# Refining a minibinder against a carboxymuconolactone decarboxylase family protein

The target is a bacterial protein of the carboxymuconolactone decarboxylase family. The site spans helices and adjoining loops, mixing nonpolar side chains with polar groups.

Target sequence: SDTALGNYLAFQNAKTTFSNKEKQAVNLVVSQVNECLYCQSAHTLLGKLNGLTEEQTIEIRKGSASFDKRLDVLVTLAKEITAKKGFASTEA

Starting binder, 71 residues: DEESEAEALKKLAKEILKDLFAYLKEEFASMEKLIDESGADPEEKENMKRKYREQFERIFERIFELLEELQ

Structure prediction before any mutation:
Amino acid sequence: SDTALGNYLAFQNAKTTFSNKEKQAVNLVVSQVNECLYCQSAHTLLGKLNGLTEEQTIEIRKGSASFDKRLDVLVTLAKEITAKKGFASTEA
Amino acid sequence: DEESEAEALKKLAKEILKDLFAYLKEEFASMEKLIDESGADPEEKENMKRKYREQFERIFERIFELLEELQ
């Protein structure tokens, strides 16, 4: 609501530093949550072109990336913010 | 030690959440453009855009809530 709008405006100038690999990992998680089969296939291919193995893309779609700590945190957070949960803010 | 590892993870999580906000904002704009360019009726286009806007607003609220918890 109003508080979220104020915080949103504060982040308007944020810049992304995601690599192409990281972008595809986020897209894989989001497409899995949205159950978009075409999106899943497209982002799996783009992930492989950007250095992910097929096994890694399968793990990412399940919500983890045990092979890379930074990607693991990224994928876990992307799943948490897109999933329907009561709250996740007290987990740390 | 455990406190040092927790602080490093907290810092990484904050950085990633800020990057996720910026990236997903770009994805939302792209989704609205795809909806506008579709062949759907104008009323259906507005309904889809409204649903996606509500989704992204909830996602953004979750991002800010997590950032506040990590303060």

All structures and effects on binding here are computed predictions, presumably reasonable guesses but never measured.

## 1. Design with D19Q

Is predicted binding gained or reduced with D19Q? Gained.

In the binder's first helix, Asp19 hydrogen-bonds to target Thr17 and rests against target Phe18. Glutamine keeps both contacts, so its longer, neutral side chain may simply suit this loop better. Elsewhere, binder Arg62 gains a salt bridge to target Glu80. This becomes the working design.

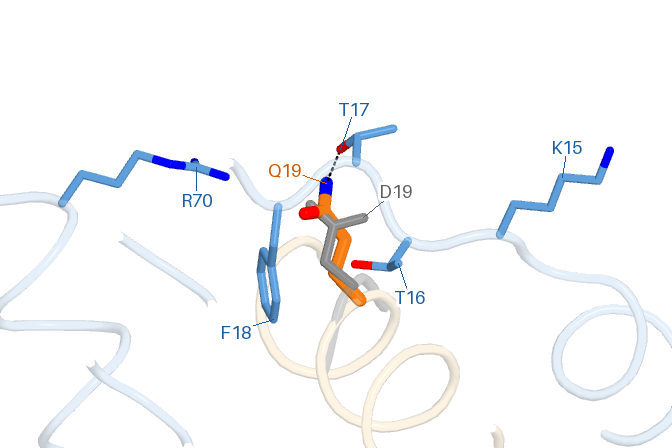
D19Q near target Thr17 and Phe18, with the old side chain gray, the new one orange and target residues blue. Throughout, dashed lines are the polar contacts of just the one model drawn; the discussion ignores those that don't recur across predictions.

## 2. Design with A13G and Y23M

With A13G and Y23M swapped in, is the binder expected to hold on any differently? Yes, it loses some hold.

Binder Tyr23 lies against target Phe18, Lys23 and Val26 and hydrogen-bonds to target Asn27, while binder Ala13 only grazes the site. The variant cannot be placed reliably, so its contacts are unknown. Losing the tyrosine's ring and hydroxyl could hurt, as could loosening the first helix with glycine. Neither mutation is kept.

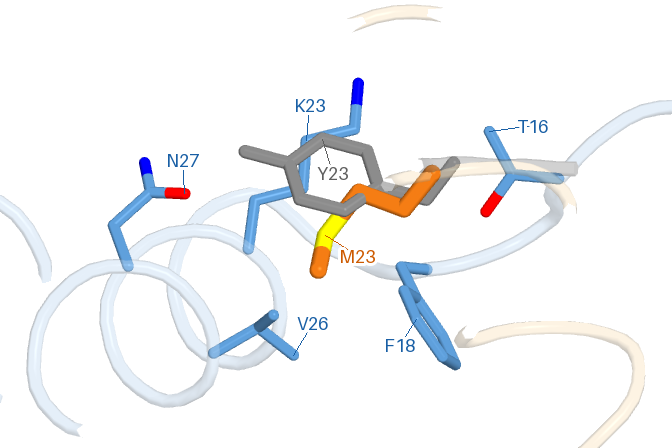
Y23M near target Phe18, Val26 and Asn27, with the variant laid onto the earlier pose.

## 3. Design with A13K and I59M

Would A13K and I59M make the binder better? Probably, yes, according to the prediction.

Binder Lys13 now lies against target Leu77, which alanine scarcely reached, perhaps using its long nonpolar stem. In the second helix, Met59 keeps isoleucine's contact with target Thr82 but gives up target Ile81. Their effects cannot be separated, and both join the working design.

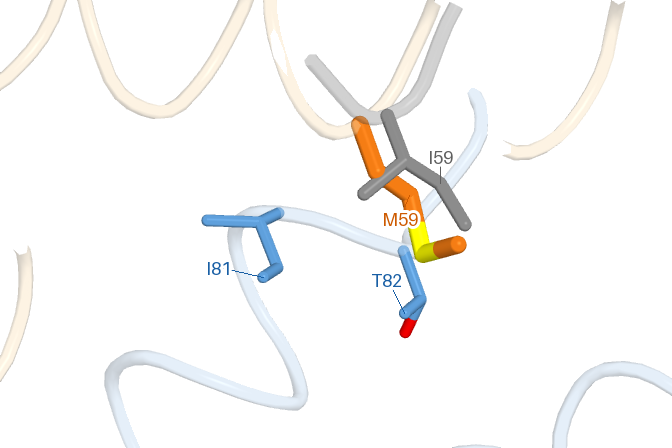
I59M beside target Ile81 and Thr82.

## 4. Design with E27L

Does E27L do anything to predicted binding at all? Not really, it's neutral.

Glutamate and leucine alike only brush target Asn27 from the first helix, which may explain why removing the charge matters little. Binder Gln19 gains a hydrogen bond to target Thr16 without evident benefit. The working design keeps glutamate.

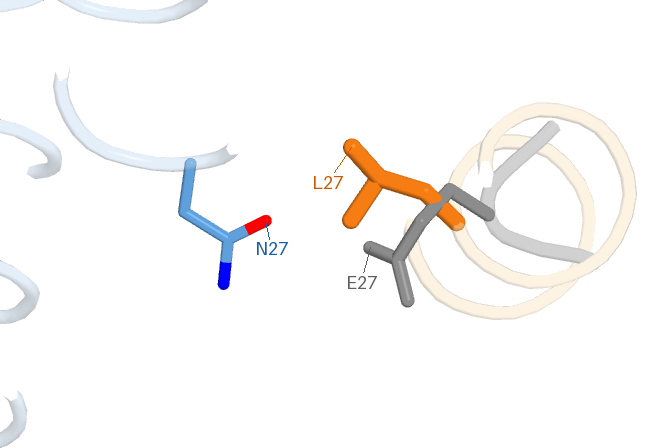
E27L beside target Asn27.

## 5. Design with K51R, F56Y and F64P

After K51R, F56Y and F64P, how well is this binder predicted to bind? Probably better than before.

All three sit in the second helix. Binder Arg51 and Tyr56 lightly touch target Asn34 and Val30, respectively, where their predecessors had no steady contact. Binder Pro64 gives up phenylalanine's contacts with target Asn7 and Phe11. The binder shifts, bringing its Met31 against target Cys39 and its Leu34 and Ser38 against target Tyr38.

Proline disrupts helices and may encourage this move, but no mutation is isolated. All three are carried forward.

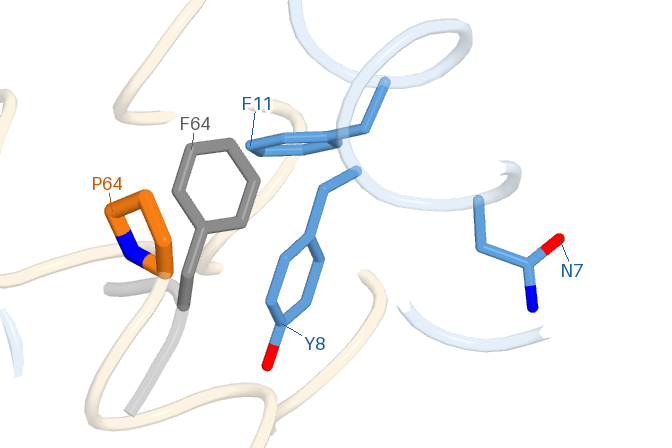
F64P with target Asn7, Tyr8 and Phe11.

## 6. Design with M31F, L34F and Q55I

Is modelled binding gained or reduced with M31F, L34F and Q55I? Gained.

Where binder Leu34 met only target Tyr38, phenylalanine also covers target Cys39, Ala42 and His43. A broad ring plausibly suits this partly aromatic patch, though the credit is shared. Binder Phe31 loses methionine's contact, and Ile55 meets target Asn34 and Thr82 as glutamine did. All three enter the working design.

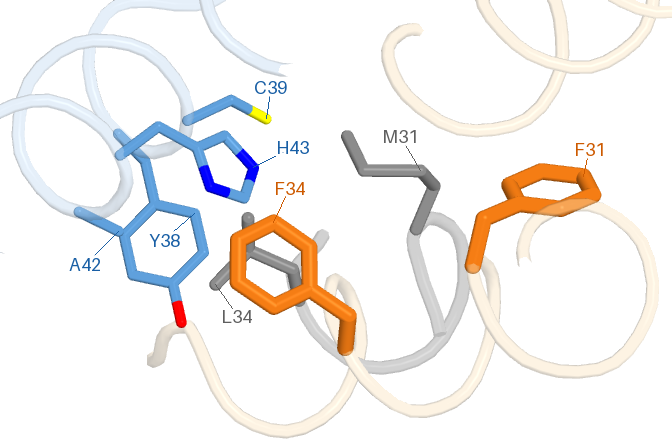
L34F and M31F with target Tyr38, Cys39, Ala42 and His43.

## 7. Design with L24Y, E26R and R62G

If we swap in L24Y, E26R and R62G, does the predicted grip change? Yes, it becomes far weaker.

Binder Tyr24 meets target Val26 more fully than leucine did, and position 26 remains peripheral. Binder Gly62 loses arginine's contact with target Ile81, while Gln19 loses several links to target Thr16 and Thr17. Crowding by tyrosine or a second helix loosened by glycine could be responsible. All three are dropped.

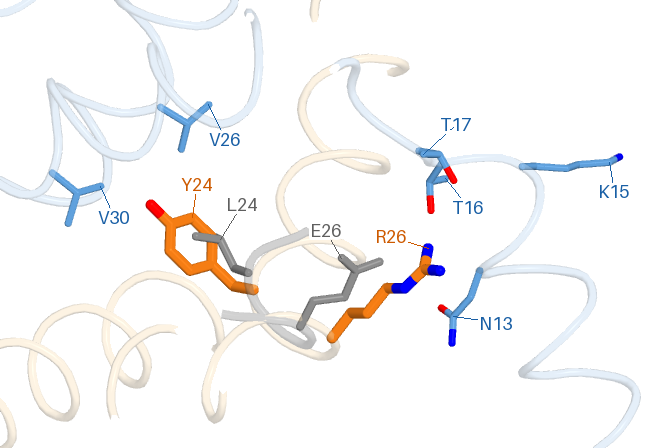
E26R and L24Y near target Lys15, Thr16, Thr17 and Val26.

## 8. Design with Y23H, Y52S and I55Y

Would Y23H, Y52S and I55Y improve the binder? Probably not; the prediction looks worse.

Binder His23 keeps the hydrogen bond to target Asn27 but covers less surface. In the second helix, serine loses all of Tyr52's packing against target Val30, Asn34, Cys36 and Cys39. Binder Tyr55 adds contacts, including a hydrogen bond to the backbone of target Val30, but these apparently do not compensate. The working design stands.

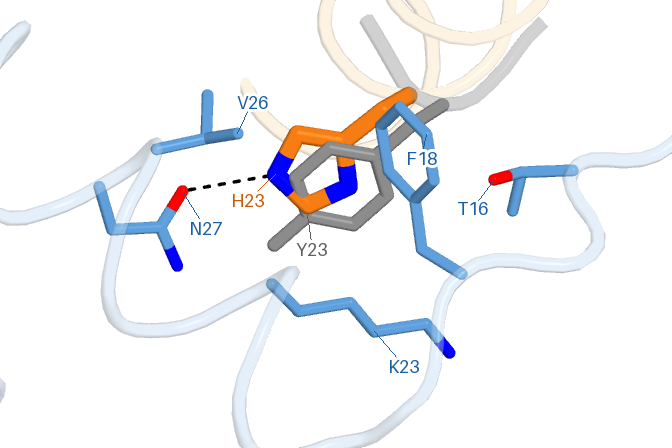
Y23H among target Phe18, Lys23, Val26 and Asn27.

## 9. Design with Q19L and Y52K

Do Q19L and Y52K do anything to computed binding? Yes, they weaken it.

Binder Leu19 still touches target Phe18, but its nonpolar side chain cannot replace glutamine's hydrogen bonds to target Thr16 and Thr17. Binder Lys52 loses the tyrosine's contacts, and the binder shifts. Either loss could matter, and neither mutation stays.

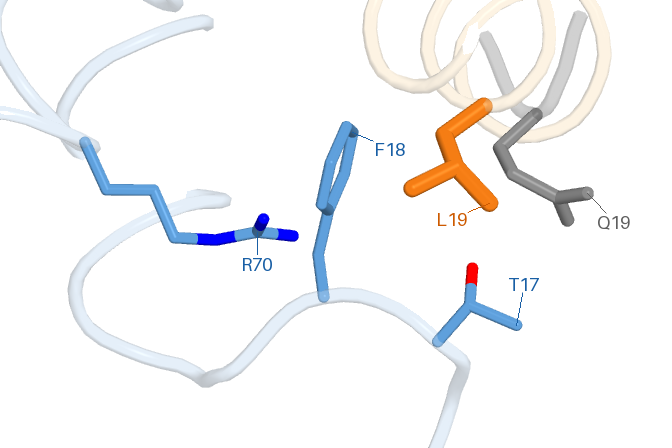
Q19L near target Thr17 and Phe18, with the old binder laid onto the new pose.

## 10. Design with L12F, F34M and Y52K

After L12F, F34M and Y52K, how well is the binder expected to bind? Probably less well than before.

Binder Phe12 meets target Arg70 and Val73, just as leucine did. The binder moves, and neither its Met34 nor its Lys52 holds a steady contact. Removing both rings around target Cys39 probably releases that part of the interface. All three are discarded.

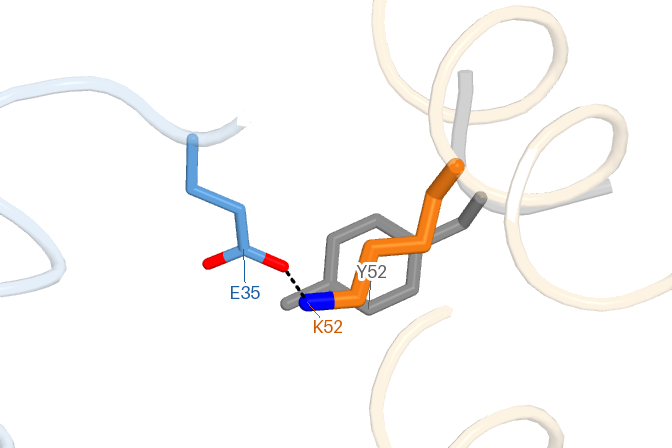
Y52K with target Glu35, with the old binder laid onto the new pose.

## 11. Design with F34M

Is predicted binding gained or reduced with F34M alone? Reduced.

Methionine reaches the same target residues as phenylalanine: Tyr38, Cys39, Ala42 and His43. A flexible chain may fit them less snugly than a flat ring. Binder Gln19 also loses some loop contacts. The working design keeps Phe34.

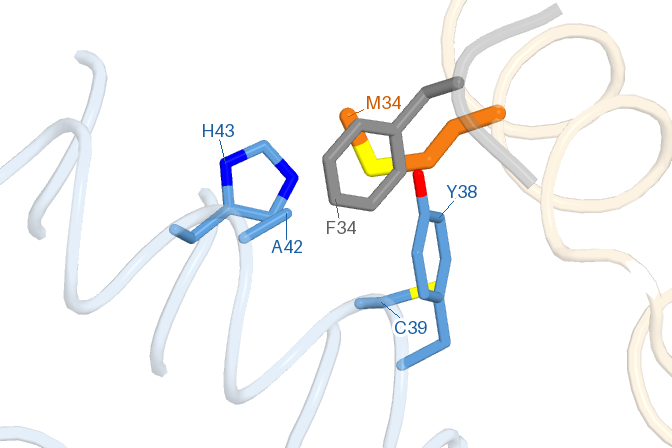
F34M against target Tyr38, Cys39, Ala42 and His43.

## 12. Design with R51Q

With R51Q swapped in, does the modelled binder hold on any differently? Yes, it holds far less well.

In the working design, Arg51 hydrogen-bonds to the backbone of target Asn34. The shorter, uncharged glutamine touches that residue without the bond, and binder Gln19 loses hydrogen bonds to target Thr16 and Thr17. Arginine's reach may therefore help seat the whole binder, and it stays.

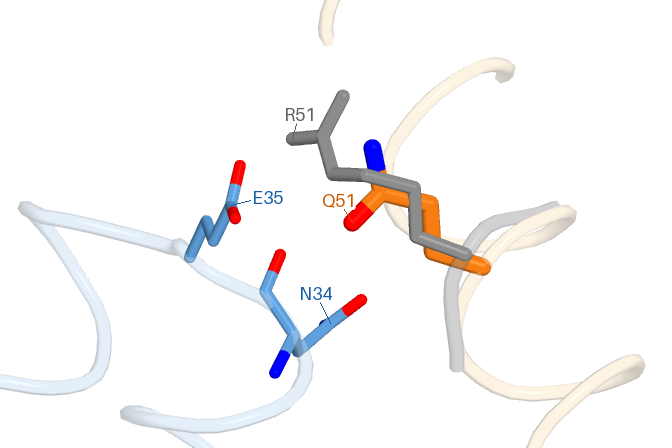
R51Q beside target Asn34 and Glu35.

## 13. Design with I55V

Would I55V make the binder better? Probably, yes; predicted binding improves.

Valine is one carbon smaller yet keeps the contacts with target Asn34 and Thr82. Binder Met48 now reaches target Tyr38, and binder Arg58 hydrogen-bonds to the backbone of target Thr82. Less bulk may let the second helix settle closer. Val55 joins the working design.

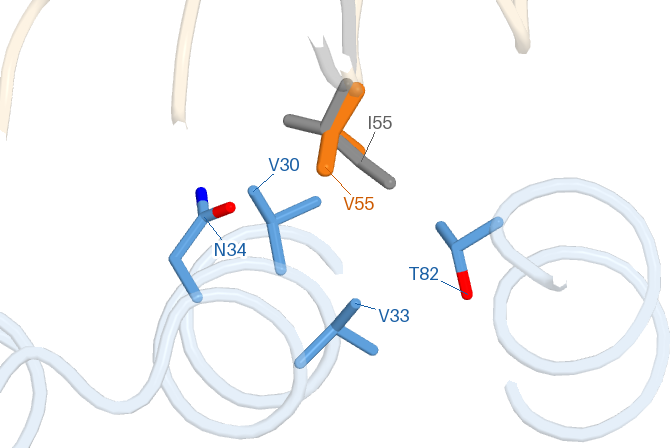
I55V among target Val30, Val33, Asn34 and Thr82.

## 14. Design with L20D

Does L20D affect predicted binding at all? Yes, it weakens it greatly.

From the first helix, Leu20 nestles against target Phe18, Val26 and Ala78. Aspartate leaves this nonpolar cluster for target Thr17, and the binder shifts, probably because burying a charge there is costly. Leucine is retained.

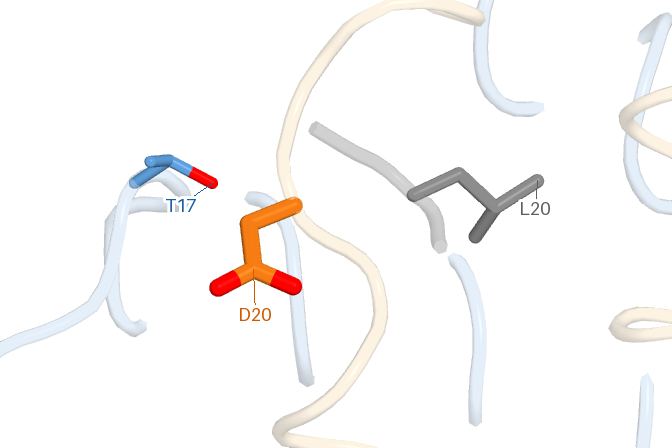
L20D near target Thr17, with the old binder laid onto the new pose.

## 15. Design with L17Y

After L17Y, how well is this binder predicted to bind? Probably less well than before.

Binder Tyr17 keeps leucine's contact with target Leu77 and adds target Ile81. However, binder Ile16 parts from target Arg70, and binder Met48 from target Tyr38. The larger ring may disturb the fit elsewhere, and it is not kept.

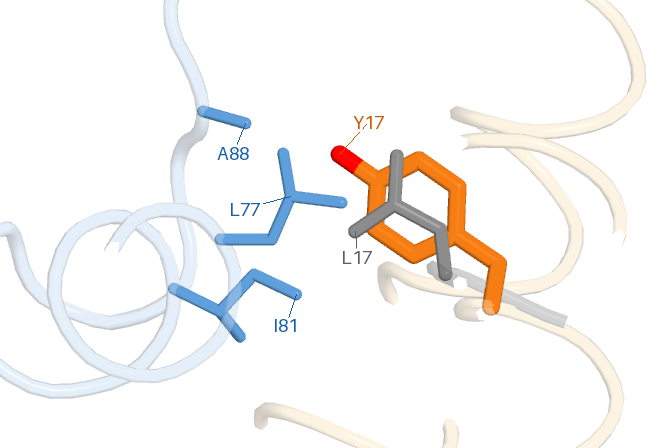
L17Y beside target Leu77 and Ile81.

## 16. Design with Q19G, Y52K and R58G

Is computed binding gained or reduced with Q19G, Y52K and R58G? Reduced.

Binder Gly19 loses the hydrogen bonds to target Thr16 and Thr17, binder Lys52 only grazes target Asn34, and binder Gly58 loses the bond to target Thr82. Any of these losses could contribute, and the working design is unchanged.

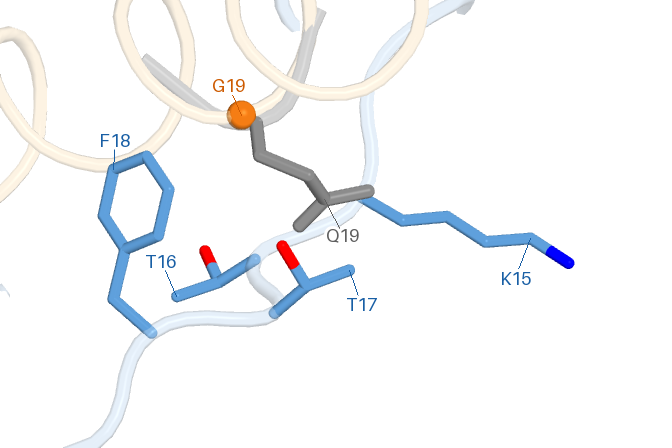
Q19G near target Thr16, Thr17 and Phe18.

## What this target wants

The best is design 13, predicted to bind far better than the start, with a confidently modelled interface. It carries A13K, D19Q, M31F, L34F, K51R, Q55V, F56Y, I59M and F64P.

Final sequence: DEESEAEALKKLKKEILKQLFAYLKEEFASFEKFIDESGADPEEKENMKRRYREVYERMFERIPELLEELQ

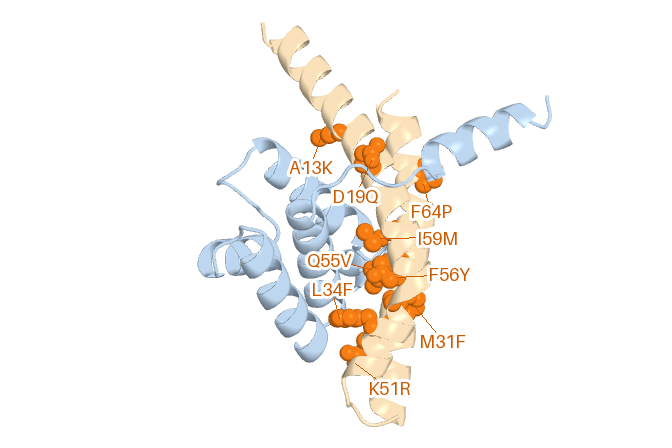
The final complex, with the target pale blue, the binder pale orange and side chains that differ from the start as orange spheres.

On the binder's first helix, the predictions favor a neutral hydrogen-bonding glutamine at 19 for the target's threonine loop, a nonpolar leucine at 20 for the cluster around target Phe18, and an aromatic ring at 34 against target Tyr38. On the second, they favor arginine at 51 to reach the target backbone and a compact valine at 55. Binder Tyr23 and Tyr52 make broad contacts and look worth keeping, although each is only ever replaced alongside other mutations.

The predictions disfavor a negative charge at binder position 20, a bulky ring at 17, methionine at 34 and glutamine at 51. An added contact seems worthwhile only if the rest of the interface stays seated.